# Side-chain swaps in an antibody Fv against an ATP synthase subunit domain

The target is the ATP synthase F1 complex delta/epsilon subunit N-terminal domain-containing protein from Candidatus Levybacteria, or possibly one domain of it.

Target sequence: MNPDLNNQPLILLKIQTKEGVTFDDKVKAFTSFNEKGIFDVLPQHENFISVIKDKIIIHKASGEDQEIKIDNGVLKVYENEAHVFLGLTEPGKF

Starting Fv, numbered sequentially along each chain: VH: EVQLLESGGGLVQPGGSLRLSCAASGFTFKYSTMSWVRQAPGKGLEWVSTIQYDGENKYDAESVKGRFTISRDNSKNTLYLQMNSLRAEDTAVYYCAKVWGWYGPPGDSAFFDPWGQGTLVTVSS VL: QSALTQPRSVSGSPGQSVTISCTGTRSDVGDDNYVSWYQQHPGKAPKVIIYDDSNRPSGVPDRFSGSKSGNTASLTISGLQAEDEADYYCSALADNKILFGGGTKVTVL

Computed backbone of the complex, before any changes:
């Protein structure tokens, strides 16, 4: 086990759709978009709620990035946990 | 790892022009905010310019506004700084840096991580 | 004439603590303007050691701590070691401009 990963500051990211949870892991950071533009969420980020759009770029603890294309969603950051709820944006599917 | 490598520095006369480049690797450059920060010999850090991911939103320090132009080519993972009308006080090591934040809810937060090793620009007669 | 005011130098003996202040206006360093701190050894690029007032990035020892009260941010280095001898800069984003402090030289006696 790499001891640096045990002491690396991370934030929980959980992405949920109507079909279930599609991502649930601790990450180094993630990047997304709202009406003001691009923004980053890092560990110990201040609490907030935002509508997000376009994509989520996940900065994994390994150093690799993962891009997830989204339509619209709601992001809640609270006490070092980030919860994303997708599927709010399709007309007639609410 | 993440790497930032500046190039294009050198000796130039006052009133001249120079173009700096910063080659980026090890992260998703096309979704990253980038900055130039400079340091005159023996002096402190001075912010120069910032460009957001898509190249549309740019912010310049007052000392360089109208003379320096930040730009990027996301297909080449490269950040640029076009410096025109150079002056002696522009002599500095120029650092390329990746920016975390800039516009982040709920407040204003930005920090630079990582930094390149810098490229020296000398403006002298 | 930096927008953020830092002492020019501080010093301490090995094992002691030093604190570096960074003072600005309320609009520059207040509750909505987060401060970051950078360490720079001679001839090297700066390295972030604190972001968002108090957060440590990966690889920064926990003897480095940041705090902010009113319009003053503080960097504390506890358990001072010889390799901590460097220049230290605070920074904040305000009004679409990055502000840096003038820098503080830390000397380990």
């Amino acid at each position: 086990m790499n001891p640096d990963l045990n002491n690396q500051p991370l934030i929980l990211l959980k992405i949920q759709t109507k079909e279930g949870v599609t991502f649930d892991d601790k990450v180094k950071a993630f990047t997304s978009f709202n009406e003001k533009g691009i923004f980053d969420v890092l560990p110990q980020h201040e609490n907030f709620i935002s509508v997000i759009k376009d994509k989520i770029i996940i900065h994994k603890a390994s150093g690799e990035d993962q891009e997830i294309k989204i339509d619209n969603g709601v992001l809640k950051v609270y006490e070092n946990e980030a919860h994303v709820f997708l599927g709010l944006t399709e007309p007639g599917k609410f | 790892e993440v790497q930032l490598l500046e190039s294009g520095g050198g000796l130039v006369q006052p009133g001249g022009s120079l173009r700096l480049s910063c080659a980026a690797s090890g992260f998703t450059f096309k979704y990253s905010t980038m900055s130039w920060v400079r340091q005159a010999p023996g002096k402190g850090l001075e912010w120069v310019s910032t460009i957001q991911y898509d190249g549309e939103n740019k912010y310049d320090a007052e000392s360089v506004k109208g003379r320096f132009t930040i730009s990027r080519d996301n297909s080449k993972n490269t950040l640029y700084l076009q410096m025109n009308s150079l002056r002696a006080e522009d002599t500095a090591v120029y650092y390329c840096a990746k920016v975390w934040g800039w516009y982040g809810p709920p407040g204003d937060s930005a920090f630079f991580d990582p930094w390149g090793q810098g490229t020296l620009v000398t403006v002298s007669s | 004439q930096s927008a953020l005011t830092q002492p020019r130098s501080v010093s301490g003996s090995p094992g002691q603590s030093v604190t570096i202040s960074c003072t600005g206006t309320r609009s520059d360093v207040g509750d909505d303007n987060y401060v970051s701190w950078y360490q720079q050894h001679p001839g090297k690029a700066p390295k972030v050691i604190i972001y968002d007032d108090s957060n440590r990035p990966s690889g920064v020892p926990d003897r480095f701590s940041g705090s902010k009260s009113g319009n003053t941010a503080s960097l504390t280095i506890s358990g001072l070691q010889a390799e901590d001898e460097a220049d230290y800069y605070c920074s904040a984003l305000a009004d679409n401009k990055i502000l840096f402090g003038g820098g503080t030289k830390v000397t380990v006696l």

All structures here, and the effects of all sequence changes, are inferred from a computer model rather than measured.

## Heavy Tyr-rich paratope: Trp100 to Glu

The starting Fv is the first reference. Its heavy Trp100, in CDR-H3, lies against the target's Ala29, Asp40, Leu42 and His59. Swapping it for Glu is predicted to destabilize the complex severely. The model cannot place the mutant with confidence, so its contacts are unknown. Glu probably fails to cover this partly nonpolar patch and may be repelled by Asp40.

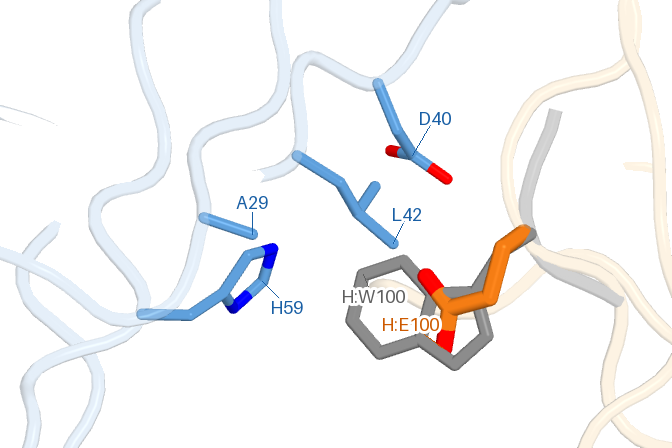
Heavy Trp100 to Glu beside Ala29, Asp40, Leu42 and His59, with the old side chain gray, the new one orange and target residues blue. Dashes in these pictures mark polar contacts in a single prediction; the text follows the consensus of the predictions, so the two can differ.

## Heavy Thr28 to Ser

Heavy Thr28, in CDR-H1, hydrogen-bonds to the target's Asp65 through both backbone and side chain. The calculation disfavors Ser. The backbone bond survives and Ser still touches Asp65, but the side-chain bond disappears. Threonine's methyl group may help aim the hydroxyl.

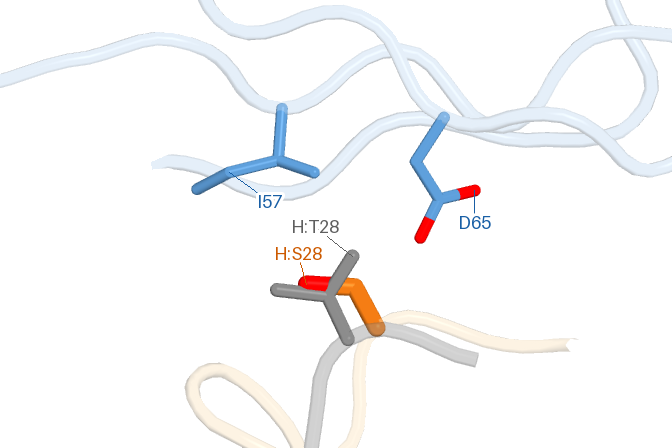
Heavy Thr28 to Ser, with the target's Ile57 and Asp65.

## Heavy Tyr31 to Asp

Also in CDR-H1, heavy Tyr31 rests on the target's Lys55, Ile57 and Glu67 and hydrogen-bonds to Glu67. By the model, the Asp mutant is far less likely to bind. Asp forms a salt bridge with Lys55 and still touches Ile57, but sits near the like-charged Glu67, while heavy Lys30 ends up near Lys55. One salt bridge apparently cannot repay these repulsions and the lost ring.

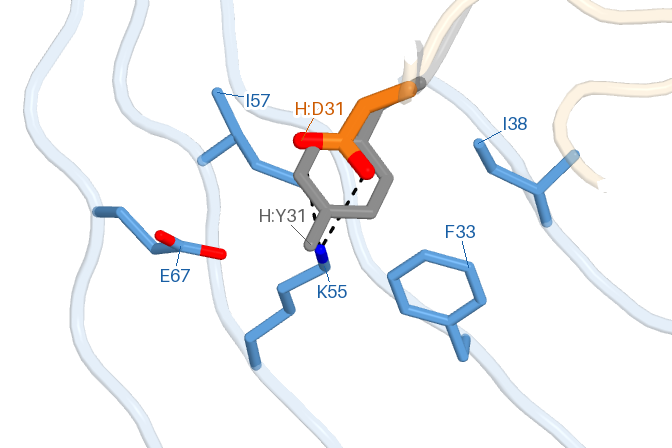
Heavy Tyr31 to Asp, with the target's Phe33, Ile38, Lys55, Ile57 and Glu67.

## Heavy Tyr53 to Ala

Heavy Tyr53, in CDR-H2, leans on the target's Phe33 and Ile38. Trimming it to Ala is predicted to diminish binding. Ala only grazes Ile38 and no longer reaches Phe33, which suggests that the ring supplies useful hydrophobic contact.

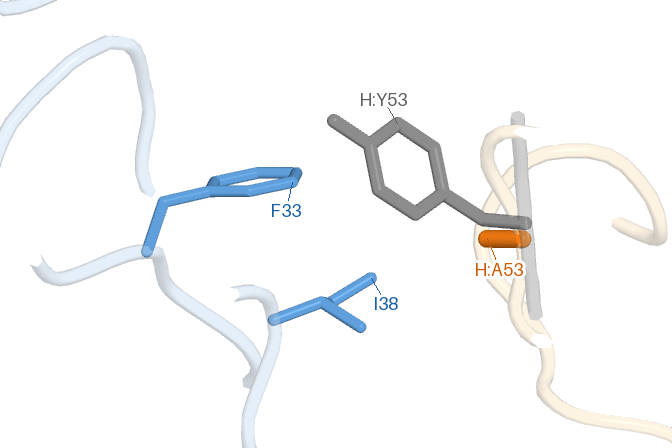
Heavy Tyr53 to Ala, with the target's Phe33 and Ile38.

## Light Arg56 to Ile

Light Arg56, in CDR-L2, just brushes the target's Pro9. With Ile there, predicted binding is essentially unchanged, and the reference keeps Arg. Ile makes only glancing contact with the target's Pro9 and Gln44, so neither side chain seems to contribute much.

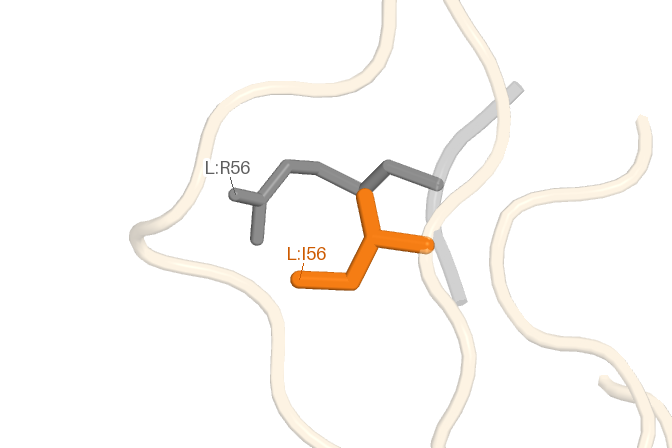
Light Arg56 to Ile, with no target residue close enough to be drawn.

## Heavy Phe111 to Trp

Heavy Phe111, in CDR-H3, sits against the target's Leu42. Trp is predicted to destabilize the complex. The larger ring meets the same leucine and finds no new partner, so its added bulk may simply be hard to accommodate.

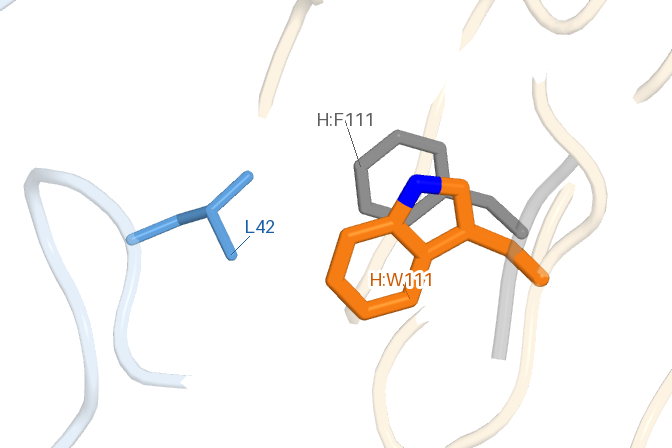
Heavy Phe111 to Trp, with the target's Leu42.

## Light Ser58 to Gly

Light Ser58, in CDR-L2, lightly touches the target's Gln8 and Pro9. The calculation favors Gly, and this mutant becomes the reference. Gly skims the target's Asn7, Gln8 and Pro9, while neighboring light Gly59 gains a backbone-to-backbone hydrogen bond with Asn7. Removing the side chain plausibly lets the two backbones settle together.

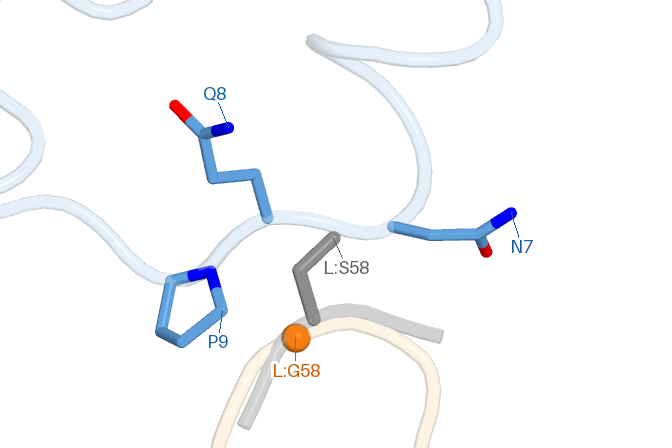
Light Ser58 to Gly, with the target's Asn7, Gln8 and Pro9.

## Heavy Tyr53 to Lys

In the new reference, heavy Tyr53 still covers the target's Phe33 and Ile38. A swap to Lys is predicted to diminish binding sharply. Lys reaches both residues, but the bond between light Gly59 and the target's Asn7 is lost. Together with the Ala mutant, this suggests that reach is not enough: the hydrophobic patch prefers a ring to a flexible, charged chain.

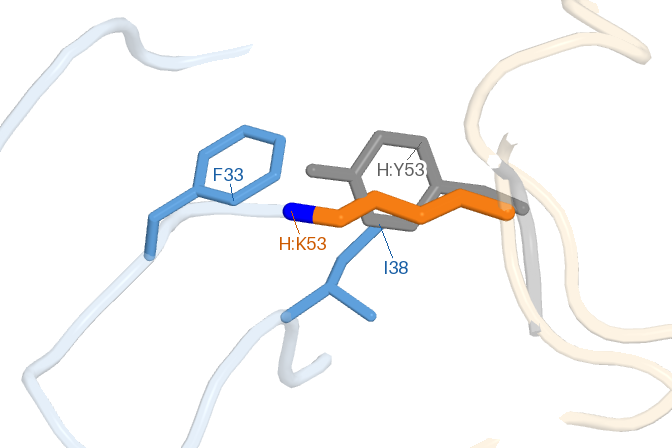
Heavy Tyr53 to Lys, with the target's Phe33 and Ile38.

## Heavy Tyr31 to Asp, alongside light Gly58

Heavy Tyr31 now touches the target's Phe33 as well as Lys55, Ile57 and Glu67, and keeps its hydrogen bond to Glu67. On this background, the model rates the Asp mutant less likely to bind. Asp again pairs with Lys55 and touches Ile57, with Glu67 unfavorably close. Heavy Lys30 forms a salt bridge with Glu67 but also approaches Lys55.

Farther away, light Tyr34 stops packing against the target's Glu46, and light Gly59 loses its bond to Asn7. A neutral ring seems the better match for a surface that carries both charges.

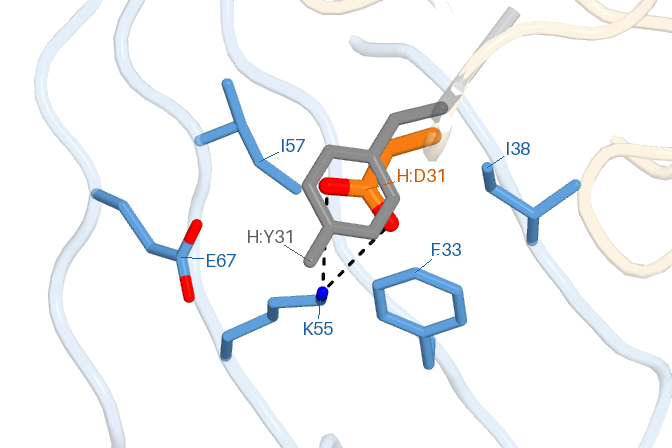
Heavy Tyr31 to Asp in the light Gly58 background, with the target's Phe33, Ile38, Lys55, Ile57 and Glu67.

## Light Gly58 to His

Light Gly58 makes only faint contact with the target's Asn7, Gln8 and Pro9. His is disfavored by the calculation. It lies against all of these and the target's Asp4, and hydrogen-bonds to the Asn7 backbone. Heavy Asp108 also gains a salt bridge with the target's Lys36.

However, light Gly59 loses its bond to Asn7, and heavy Tyr31 leaves the target's Phe33. As with Ser, a side chain here may obstruct the backbone approach, and added contacts need not make up for that.

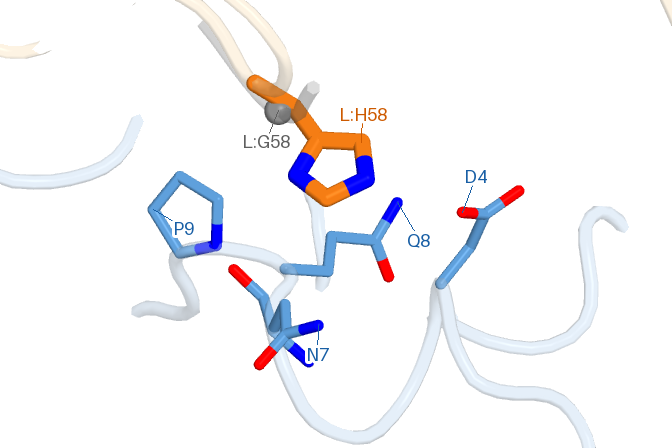
Light Gly58 to His, with the target's Asp4, Asn7, Gln8 and Pro9.

## Heavy Phe111 to Val

The ring of heavy Phe111 contacts the target's Leu42. Replacing it with Val is predicted to boost binding, and the swap joins light Gly58 in the reference. Val touches the same leucine, so the contacts alone do not explain the gain. Given the Trp result, a compact side chain may let CDR-H3 seat more comfortably.

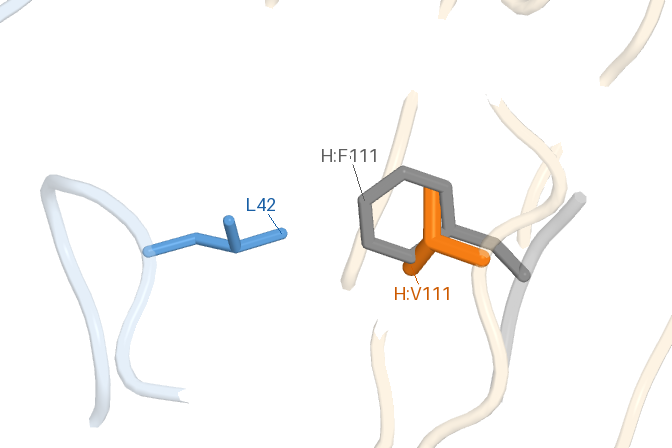
Heavy Phe111 to Val, with the target's Leu42.

## Light Tyr34 to Arg

Light Tyr34, in CDR-L1, both packs against and hydrogen-bonds to the target's Glu46. The Arg mutant is less likely to bind, by the model. Arg makes a salt bridge with Glu46, and heavy Pro106 gains contact with the target's Phe48. Pairing the charges may not repay the cost of shedding water and ordering a long side chain.

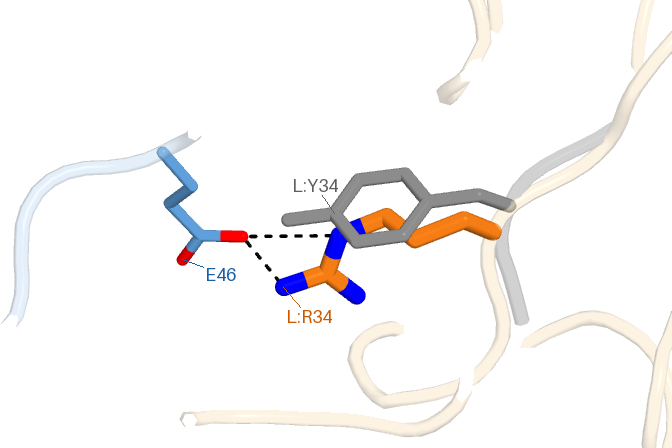
Light Tyr34 to Arg, with the target's Glu46.

## Heavy Lys30 to His

Heavy Lys30, in CDR-H1, only just reaches the target's Glu67. His is predicted to diminish binding. It has no consistent contact with the target. Lys may provide a loose electrostatic attraction to Glu67 that the shorter, mostly neutral His cannot.

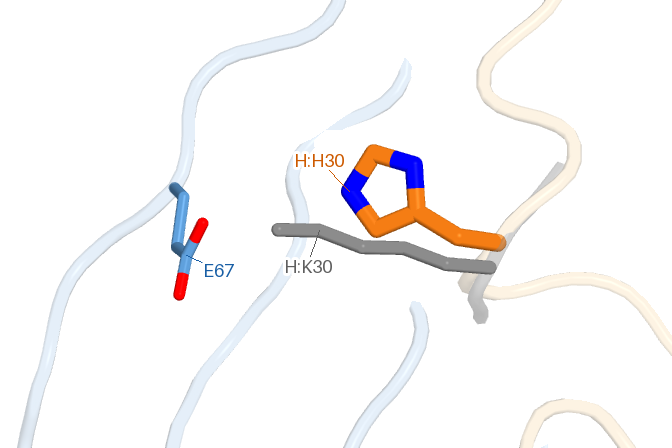
Heavy Lys30 to His, with the target's Glu67.

## Light Pro57 to Leu

Light Pro57, in CDR-L2, grazes the target's Pro9. The calculation strongly disfavors Leu. It grazes Pro9 too, so the contacts offer no explanation. Proline's restricted backbone may hold this loop in a useful shape.

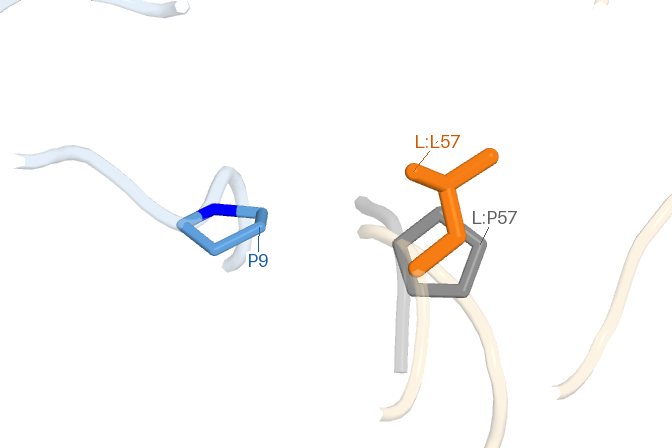
Light Pro57 to Leu, with the target's Pro9.

## Light Tyr51 to Leu

The framework residue light Tyr51 lies on the target's Leu42 and hydrogen-bonds to the backbone of Pro43. Leu is predicted to destabilize the complex. It makes no lasting contact with the target, probably because it is shorter and has no hydroxyl to offer.

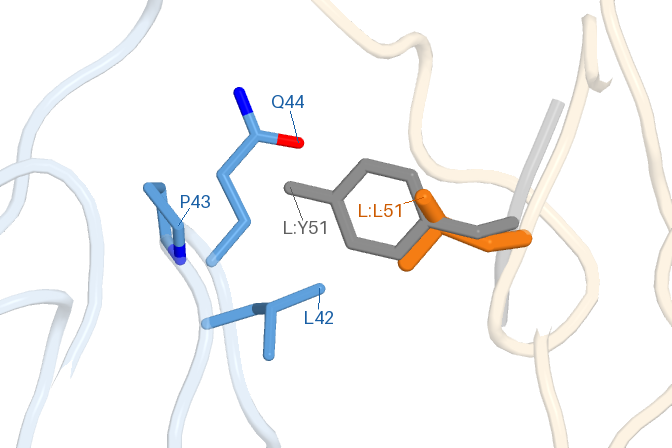
Light Tyr51 to Leu, with the target's Leu42, Pro43 and Gln44.

## Heavy Val111 to Trp

Heavy Val111 nestles against the target's Leu42. With Trp in its place, the model finds binding much less likely. Trp keeps the leucine contact, and heavy Trp102 gains a hydrogen bond to the target's His45. Yet heavy Trp100 loses the target's Ala29, and heavy Tyr31 loses Phe33. Bulk here appears to displace important neighbors, consistent with the predicted order of Val, then Phe, then Trp.

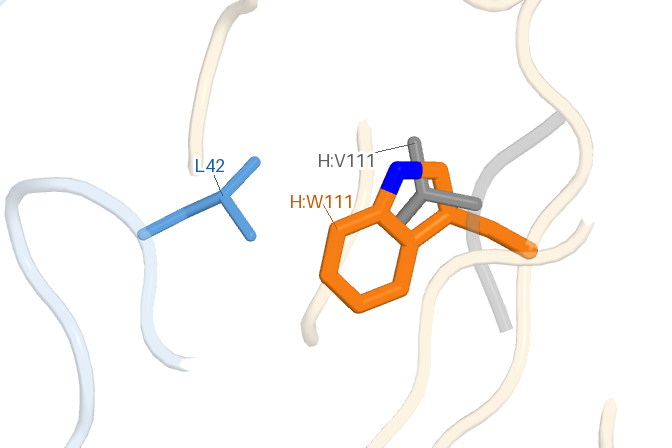
Heavy Val111 to Trp, with the target's Leu42.

## The resulting Fv

The best design carries light Ser58 to Gly and heavy Phe111 to Val. It has a confidently modelled interface and is predicted to be far more likely to bind than the starting Fv.

Its sequence: VH: EVQLLESGGGLVQPGGSLRLSCAASGFTFKYSTMSWVRQAPGKGLEWVSTIQYDGENKYDAESVKGRFTISRDNSKNTLYLQMNSLRAEDTAVYYCAKVWGWYGPPGDSAVFDPWGQGTLVTVSS VL: QSALTQPRSVSGSPGQSVTISCTGTRSDVGDDNYVSWYQQHPGKAPKVIIYDDSNRPGGVPDRFSGSKSGNTASLTISGLQAEDEADYYCSALADNKILFGGGTKVTVL

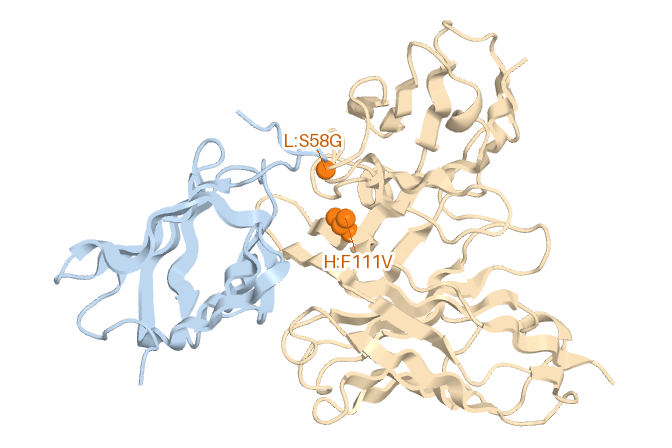
The final complex, with the target pale blue, the Fv pale orange and side chains that differ from the start shown as orange spheres.

## What this target wants from a binder

The predictions favor aromatic side chains at the main contacts. Heavy Trp100 covers the target's Ala29, Asp40, Leu42 and His59, and heavy Tyr53 covers Phe33 and Ile38. Tyrosine combines packing with hydrogen bonding at heavy 31 (to the target's Glu67), light 34 (to Glu46) and light 51 (to the Pro43 backbone). In CDR-H1, heavy Thr28 is preferred beside the target's Asp65, and heavy Lys30 near Glu67.

Other contacts in the final model go untested. Heavy Gly101 and Gly104 make backbone hydrogen bonds to the target's Asp40 and Lys36, respectively. Heavy Trp102 lies on Phe39, His45 and Phe48, heavy Pro106 on Glu46, and light Asn55 on Gln44.

Elsewhere the calculation favors small residues: a compact hydrophobic one at heavy 111 and glycine at light 58, with light Pro57 retained. It disfavors bulk at heavy 111 or light 58, shortening the contact tyrosines, and trading interface aromatics for charged side chains, even when a salt bridge results.